The target was a TRASH domain-containing protein from Acidobacteriota.

Target sequence: MLHAALLTLAVLAAPAAPKAKPATNTLDPVCKMKVEPKWASVTVRGQEYKVCSKHCATSMEKNPDKYLNQDGSVKAEKK

Starting antibody Fv, with the heavy chain (HC) and light chain (LC) each numbered sequentially: VH: EVQLVESGGGLVQPGGSLRLSCAASGLTISDNWMSWVRQAPGKGLEWVSVFYNDGGTHNADSVKGRFTISRDNSKNTLYLQMNSLRAEDTAVYYCARDLGPYGMDVWGQGTTVTVSS VL: DIQMTQSPSSLSASVGDRVTITCRASQSIDERLNWYQQKPGKAPKLLIYAASRLQSGVPSRFSGSGSGTDFTLTISSLQPEDFAIYYCQESNFWTLPRTFGPGTKVDIK

The two are predicted to dock like this:
């Protein structure tokens, strides 16, 4: 009986995560392609960002400061 | 205007190696995703490898461990290092600007690789 | 991986004919479907992207439609320069490789 006591921790009543702010970016932060309304989003620090692909989603999750300013805005494309 | 020019194709024996180049003008390689696509004689198109603008890469399973995509940003040139070549690698190899969901909008004219004894 | 099929594998048509080519994906790819034209000895040329959007410089007789798994390329009035092989290609968000269809050859009748 004890060996089968796996984790009826189904009572993870963790508070609902705050809803992320909807995406407002017009360019994919990684590849810089123009965003389309139905593109999927990635959430970074409570803000959604539209991205063109899994590659860009993963890059945003792995190294967000490469592509985002501290205020969460997308870094300017070039200088 | 925008142009991609492949080179480095040739005849090579099975097990050999070859390095393809793709020189770009009118676009900046480091700002773009770049792909290699190949076409065996009389056959369709097969995606081979991508170099993402942020430096990541991905190879098709058929060439994984044998081919390495790379770039030299100072020369604005994409490369494909092909090792352990097989007869089934015989194809015309194209480089292309890859717009992800928007397809591949700029192509070179291709370079021919023949793997034959 | 996503399998792509095209139908028909080849067709013969006359100048002025309306031509329809279909492409089917093994799972939904939304509108992430591109069409290319390839003439003998030449590189592929992008015609249609995002299922229905005409690439710059492509004649308006070309059009694309569809979403999900079923897609169509239409040439409203076939011209002599349209005799080629047409490939569809998926660029699905979540998967690699990007897969091309096997091609549809359009020949002169």

All structures and outcomes below were computed with a structural model, so they are plausible predictions that no measurement has confirmed.

## HC Y102I

In the starting design, which was the first template, HC Y102 of CDR-H3 lay against target E36 and W39 and made hydrogen bonds to E36 and the backbone of K34. Mutating it to isoleucine gave a predicted loss in binding, and the template was kept.

The isoleucine made no lasting contact with the target, and LC R32 moved its hydrogen bond from the backbone of target C52 to that of K38. A short, branched side chain probably could not reach the surface that the tyrosine had covered, and it had no polar group to offer.

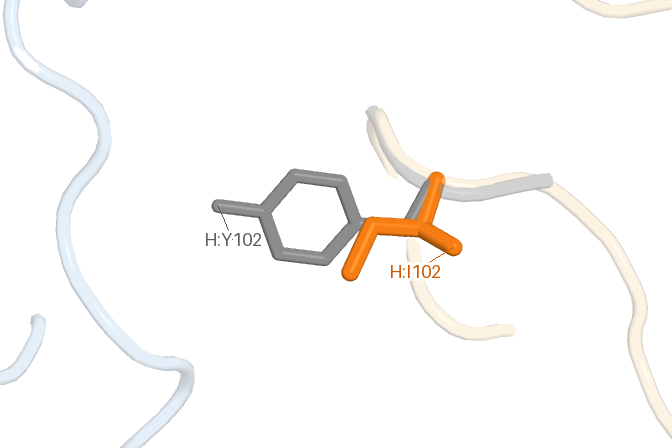
HC Y102I, with the old binder laid onto the new pose, the old side chain gray and the new one orange; target residues, otherwise blue, are too distant to be drawn. In every panel, a dashed line is a polar contact in that particular model; some don't hold up in repeat predictions, and the text doesn't count them.

## HC Y52E

HC Y52, in CDR-H2, rested against H55 in a helix of the target. With glutamate in its place, predicted affinity was much lower, and the mutation was dropped.

The model could not place this variant on the target with confidence, so its contacts were unknown. The tyrosine ring probably gave the histidine a broad, flat partner, which a flexible, charged side chain could not supply.

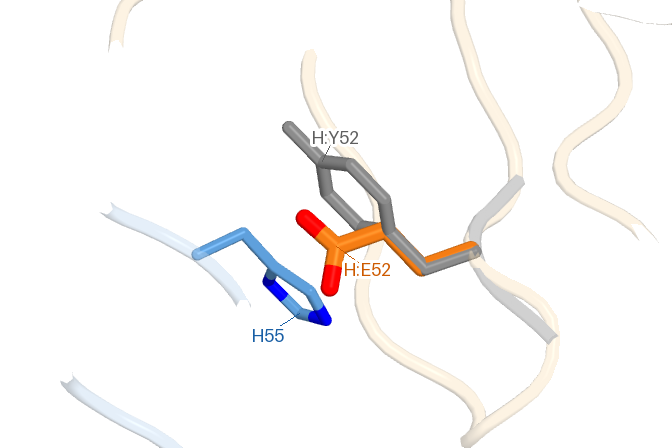
HC Y52E, laid onto the template's pose, beside target H55.

## HC Y52T

The same HC tyrosine, with its ring against target H55, was changed to threonine. This variant was predicted to bind far worse and was set aside.

Again, no reliable binding arrangement emerged. Threonine has a hydroxyl, as tyrosine does, but holds it close to the backbone. The result suggested that reach and ring surface mattered more here than simply having a hydroxyl.

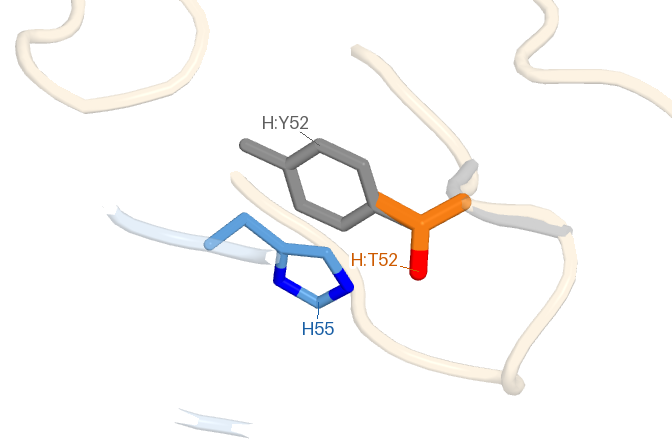
HC Y52T, superimposed on the template's pose, with target H55.

## LC F93Y

LC F93, in CDR-L3, touched target A40 and the stretch from V51 to K54, and its backbone formed a hydrogen bond with the backbone of K54. Mutation to tyrosine left predicted affinity about the same, so phenylalanine stayed.

The tyrosine kept the backbone bond and the contacts with target A40, C52 and S53, though it no longer pressed against V51 or K54. The site appeared to accept the added hydroxyl without gaining anything from it.

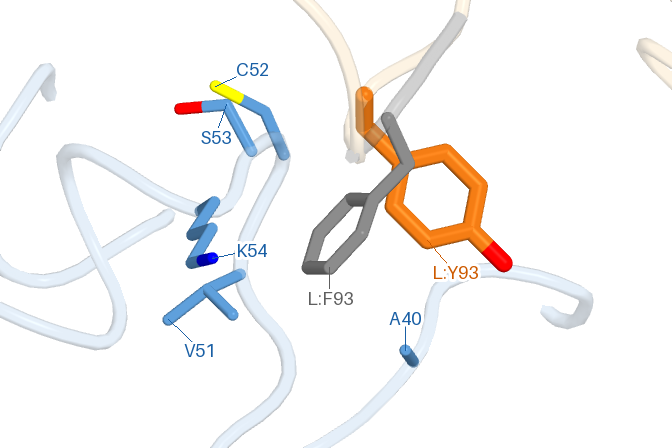
LC F93Y with target A40, V51, C52, S53 and K54.

## HC Y52M

Methionine replaced HC Y52, the aromatic neighbour of target H55. By the model, the variant was much less likely to bind, and the template did not change.

The predicted complex was too uncertain for contacts to be read from it. Methionine is long and hydrophobic, so those properties alone seemed insufficient. Its flexible chain may have been a poor substitute for a rigid ring.

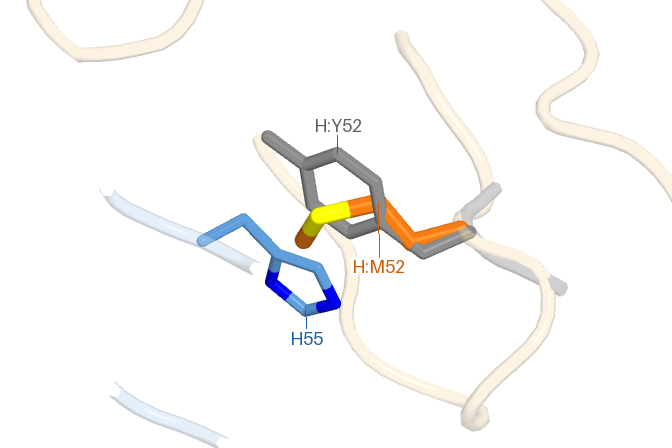
HC Y52M, placed on the template's pose, next to target H55.

## HC N53W

HC N53, in CDR-H2, formed a hydrogen bond to the backbone of target V30. Exchanging it for tryptophan caused a large predicted loss, and asparagine was retained.

The model found no convincing way to dock the variant. A small amide can approach a target loop closely enough to bond with its backbone. The much larger indole probably gave up that bond and crowded the loop.

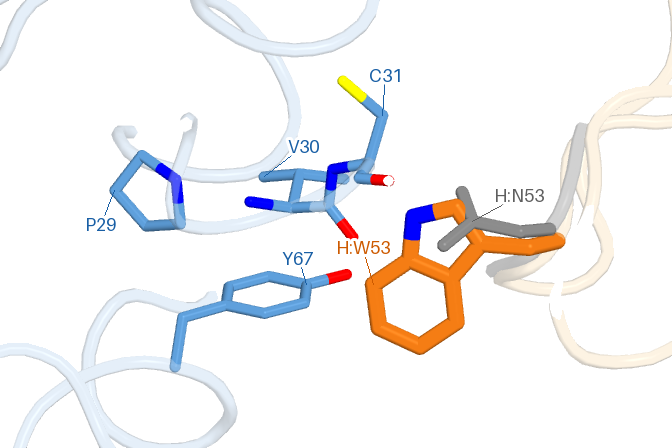
HC N53W, laid onto the template's pose, with target P29, V30, C31 and Y67.

## HC Y102W

Tryptophan was substituted for HC Y102, which contacted target E36 and W39 and was hydrogen bonded to E36 and the K34 backbone. The variant was predicted to bind better and became the template.

HC W102 kept the bond to the K34 backbone and lay across target M33, K34, E36 and W39. The hydrogen bond to E36 was gone. The wider ring system probably more than repaid that loss by covering more of the loop while still providing a hydrogen bond donor.

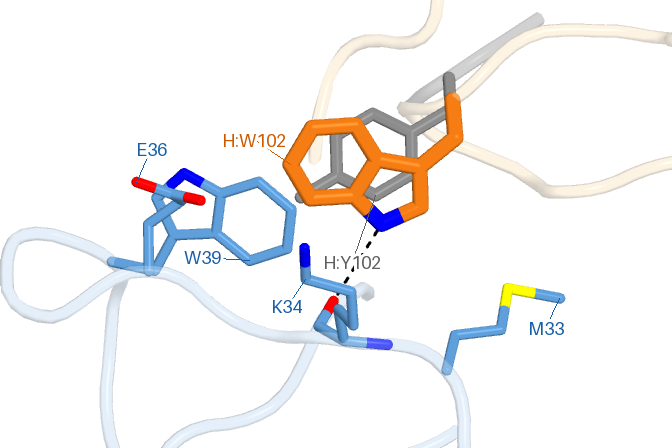
HC Y102W among target M33, K34, E36 and W39.

## LC F93W

On the template carrying HC W102, LC F93 was mutated to tryptophan. The phenylalanine had sat against target A40 and V51 through K54, with a backbone bond to K54. There was no clear predicted gain or loss, and the mutation was not carried forward.

The tryptophan touched target A40, V51, C52 and S53 and preserved the backbone bond, but no longer leaned on K54. Together with the tyrosine variant, this suggested that any of the three aromatic rings could serve. A bond between backbones needs no particular side chain, which may partly account for the tolerance.

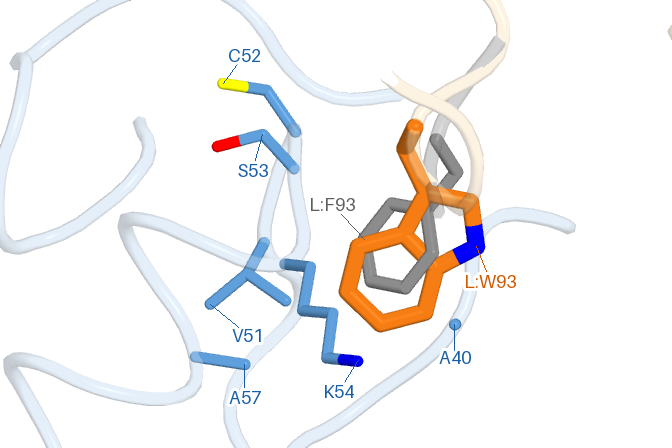
LC F93W with target A40, V51, C52, S53, K54 and A57.

## HC N53V

In this template, HC N53 touched target C31 as well as bonding to the V30 backbone. Valine at this position made predicted affinity far lower and was discarded.

The variant had no dependable placement on the target. Valine is close to asparagine in size, so bulk alone was unlikely to explain the losses at this position. Both valine and tryptophan lack the amide, which pointed to the hydrogen bond with the target backbone as the likely requirement.

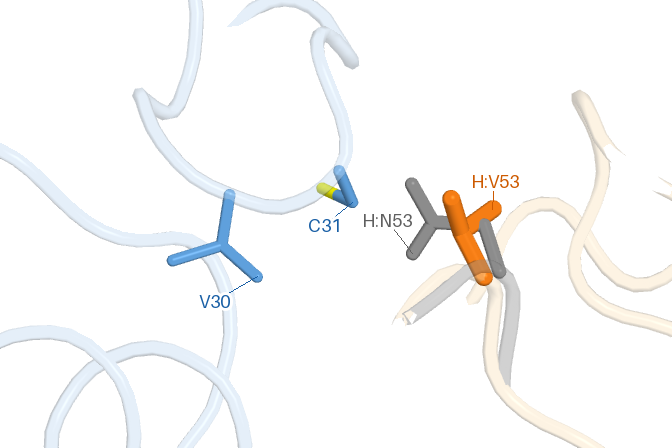
HC N53V, superimposed on the template's pose, beside target V30 and C31.

## LC L96D

LC L96, a CDR-L3 residue with no persistent target contact, was changed to aspartate. The result was a predicted gain, and the mutation joined HC Y102W in the template.

The aspartate did not engage the target either. The only new feature was that LC R53 came near target K34, a pairing of positive charges that would not be expected to help. The contacts therefore did not explain the gain, although an effect on the shape of CDR-L3 was possible.

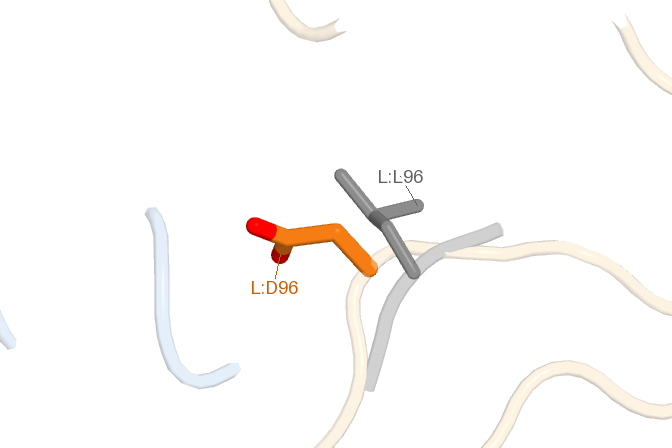
LC L96D, with no target residue near enough to be drawn.

## LC P97V

The adjacent LC P97, which also lacked a stable contact with the target, was mutated to valine. Predicted affinity was higher, and this variant became the template, with HC W102 and LC D96 retained.

The valine made no regular target contact. Elsewhere, HC N53 lost its contact with target C31, HC D54 with V30, and HC P101 with C52. These changes offered no explanation for the improvement. Removing proline's constraint on the backbone may have let the loop settle differently.

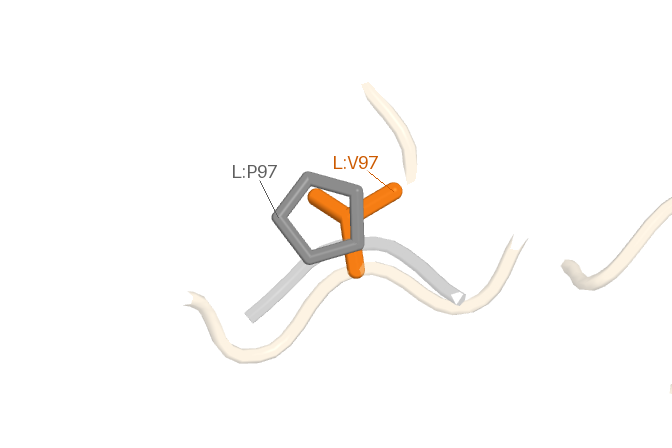
LC P97V, with no target residue within drawing distance.

## HC W102K

HC W102, which covered target M33, K34, E36 and W39 and bonded to the K34 backbone, was replaced by lysine. The model rated this variant less likely to bind, so tryptophan remained.

The lysine formed a salt bridge with target E36, kept the backbone bond and still touched E36 and W39, but it no longer lay against M33 or K34. HC P101 regained its contact with target C52, while LC E31 lost its salt bridge to target K38. Broad coverage of this loop seemed to be worth more than pairing with its negative charge.

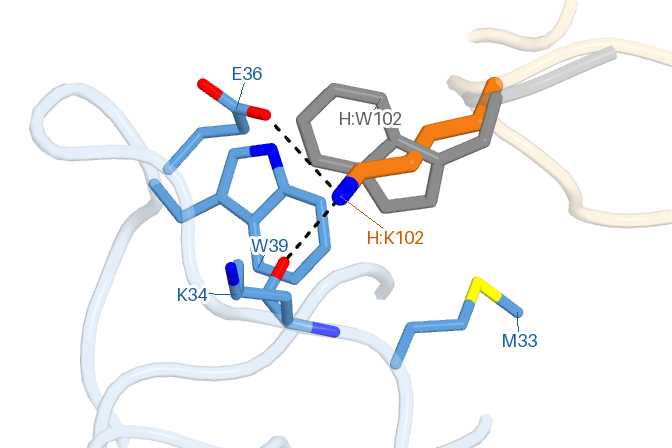
HC W102K with target M33, K34, E36 and W39.

## HC D54H

HC D54, in CDR-H2, sat against target H55 and made hydrogen bonds to H55 and S59, about one helical turn apart. A histidine variant was predicted to bind worse and was not kept.

The histidine still bonded to both residues, stayed against H55 and added a contact with target V30, so the contacts alone did not account for the loss. The compact, negatively charged carboxylate may have made better hydrogen bonds than a larger, mostly neutral ring.

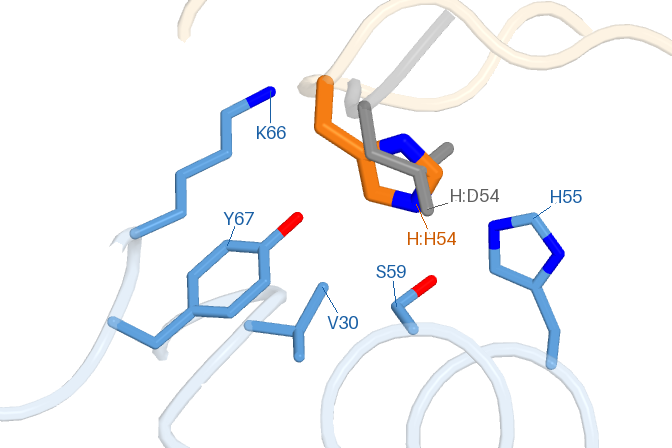
HC D54H with target V30, H55, S59, K66 and Y67.

## HC D54Y

Tyrosine was introduced at HC D54, the hydrogen bond partner of target H55 and S59. A large predicted loss followed, leaving the template as it was.

The model did not settle on a trustworthy complex. Tyrosine removes the charge and carries its polar group much farther from the backbone, so it probably could neither fit beside the helix nor reproduce the aspartate's bonds.

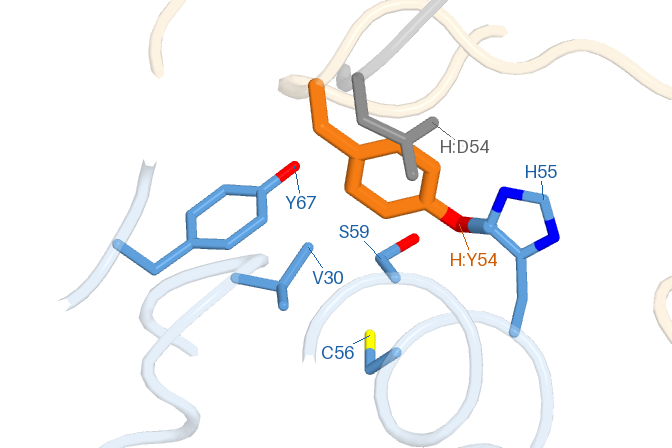
HC D54Y with target V30, H55, C56, S59 and Y67.

## HC L99R

HC L99, in CDR-H3, was in contact with target M33 and was mutated to arginine. By the model, the variant was about as likely to bind as the template, which kept its leucine.

The arginine also rested on M33 and gained no polar partner on the target. The hydrocarbon part of its side chain probably stood in for leucine, with the charge making little difference.

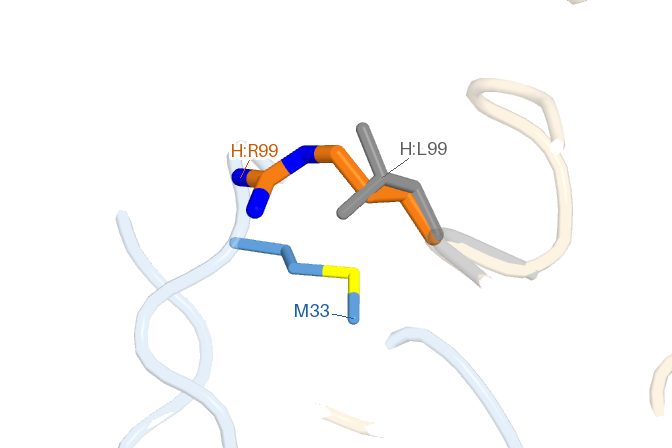
HC L99R beside target M33.

## HC D54P

HC D54, which touched target H55 and bonded to both H55 and S59, was changed to proline. Predicted affinity was much lower, and aspartate stayed in the template.

The proline only grazed target V30, K66 and Y67, and the bonds to the helix disappeared. Neighbouring HC N53 also lost its bond to the V30 backbone. A new salt bridge between HC D31 and target K79 did not compensate. Proline has no polar side chain and restricts the backbone, so it probably disturbed the CDR-H2 turn as well as removing the carboxylate.

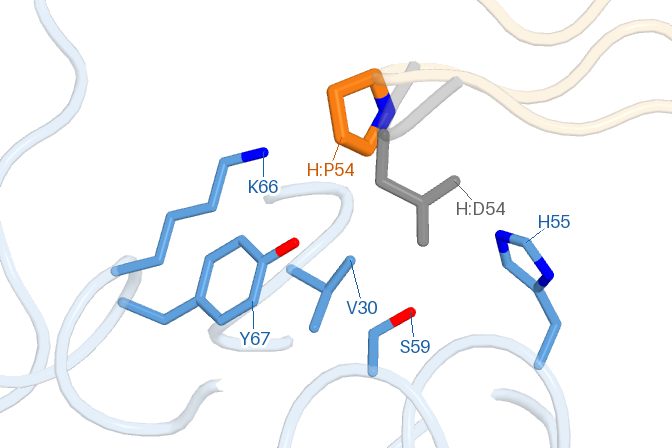
HC D54P with target V30, H55, S59, K66 and Y67.

## HC Y52L

Leucine took the place of HC Y52, whose ring lay against target H55. The variant was predicted to bind worse, and tyrosine was retained.

The leucine still touched H55, but HC W33 lost its contact with target C52, and HC L99 its contact with target M33. The ring may therefore have helped to seat the surrounding interface. This loss was milder than those with glutamate, threonine or methionine, although those mutations were made on an earlier template and were not strictly comparable.

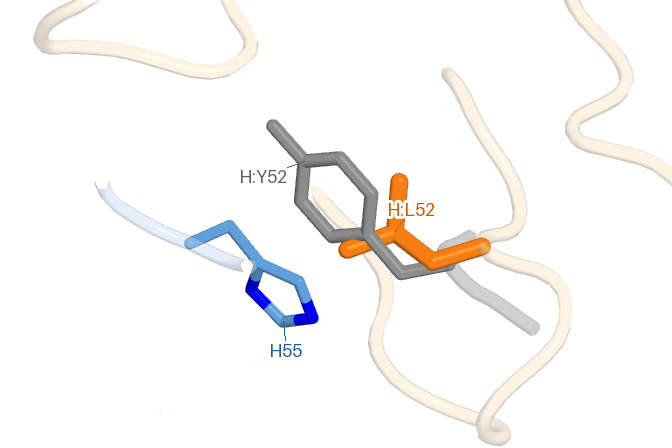
HC Y52L next to target H55.

## The final design

The best design combined HC Y102W, LC L96D and LC P97V. It was predicted to bind far better than the starting Fv, and its interface was modelled with confidence.

Final sequence: VH: EVQLVESGGGLVQPGGSLRLSCAASGLTISDNWMSWVRQAPGKGLEWVSVFYNDGGTHNADSVKGRFTISRDNSKNTLYLQMNSLRAEDTAVYYCARDLGPWGMDVWGQGTTVTVSS VL: DIQMTQSPSSLSASVGDRVTITCRASQSIDERLNWYQQKPGKAPKLLIYAASRLQSGVPSRFSGSGSGTDFTLTISSLQPEDFAIYYCQESNFWTDVRTFGPGTKVDIK

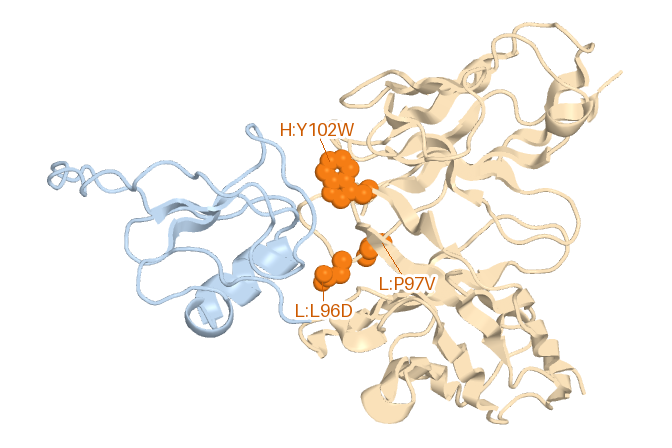
The whole final complex, with the target pale blue, the binder pale orange and the side chains that differ from the start shown as orange spheres.

## What the predictions favored

In CDR-H2, the predictions favored an aromatic ring at HC 52 against target H55, a small amide at HC 53 for the V30 backbone, and a compact carboxylate at HC 54 for H55 and S59. Every replacement tried at these positions lowered predicted affinity.

At HC 102, the target loop from M33 to W39 was best matched by a broad ring able to donate a hydrogen bond, with tryptophan ahead of tyrosine. LC 93 accepted phenylalanine, tyrosine or tryptophan, each keeping the backbone bond to target K54, and HC 99 accepted leucine or arginine against M33. Aspartate at LC 96 and valine at LC 97 were favored despite making no stable target contact, so such loop positions were also worth varying.

The final interface also included HC W33 against target C31, M33, C52 and C56, HC P101 against W39, and LC R32 bonded to the C52 backbone. Salt bridges joined LC E31 to target K38 and LC R53 to target E36. These binder positions were not mutated, so their preferences remained unknown.

The changes to avoid, by the model, were removing the ring at HC 52 or HC 102, putting a hydrophobic residue at HC 53, and placing a bulky ring or proline at HC 54.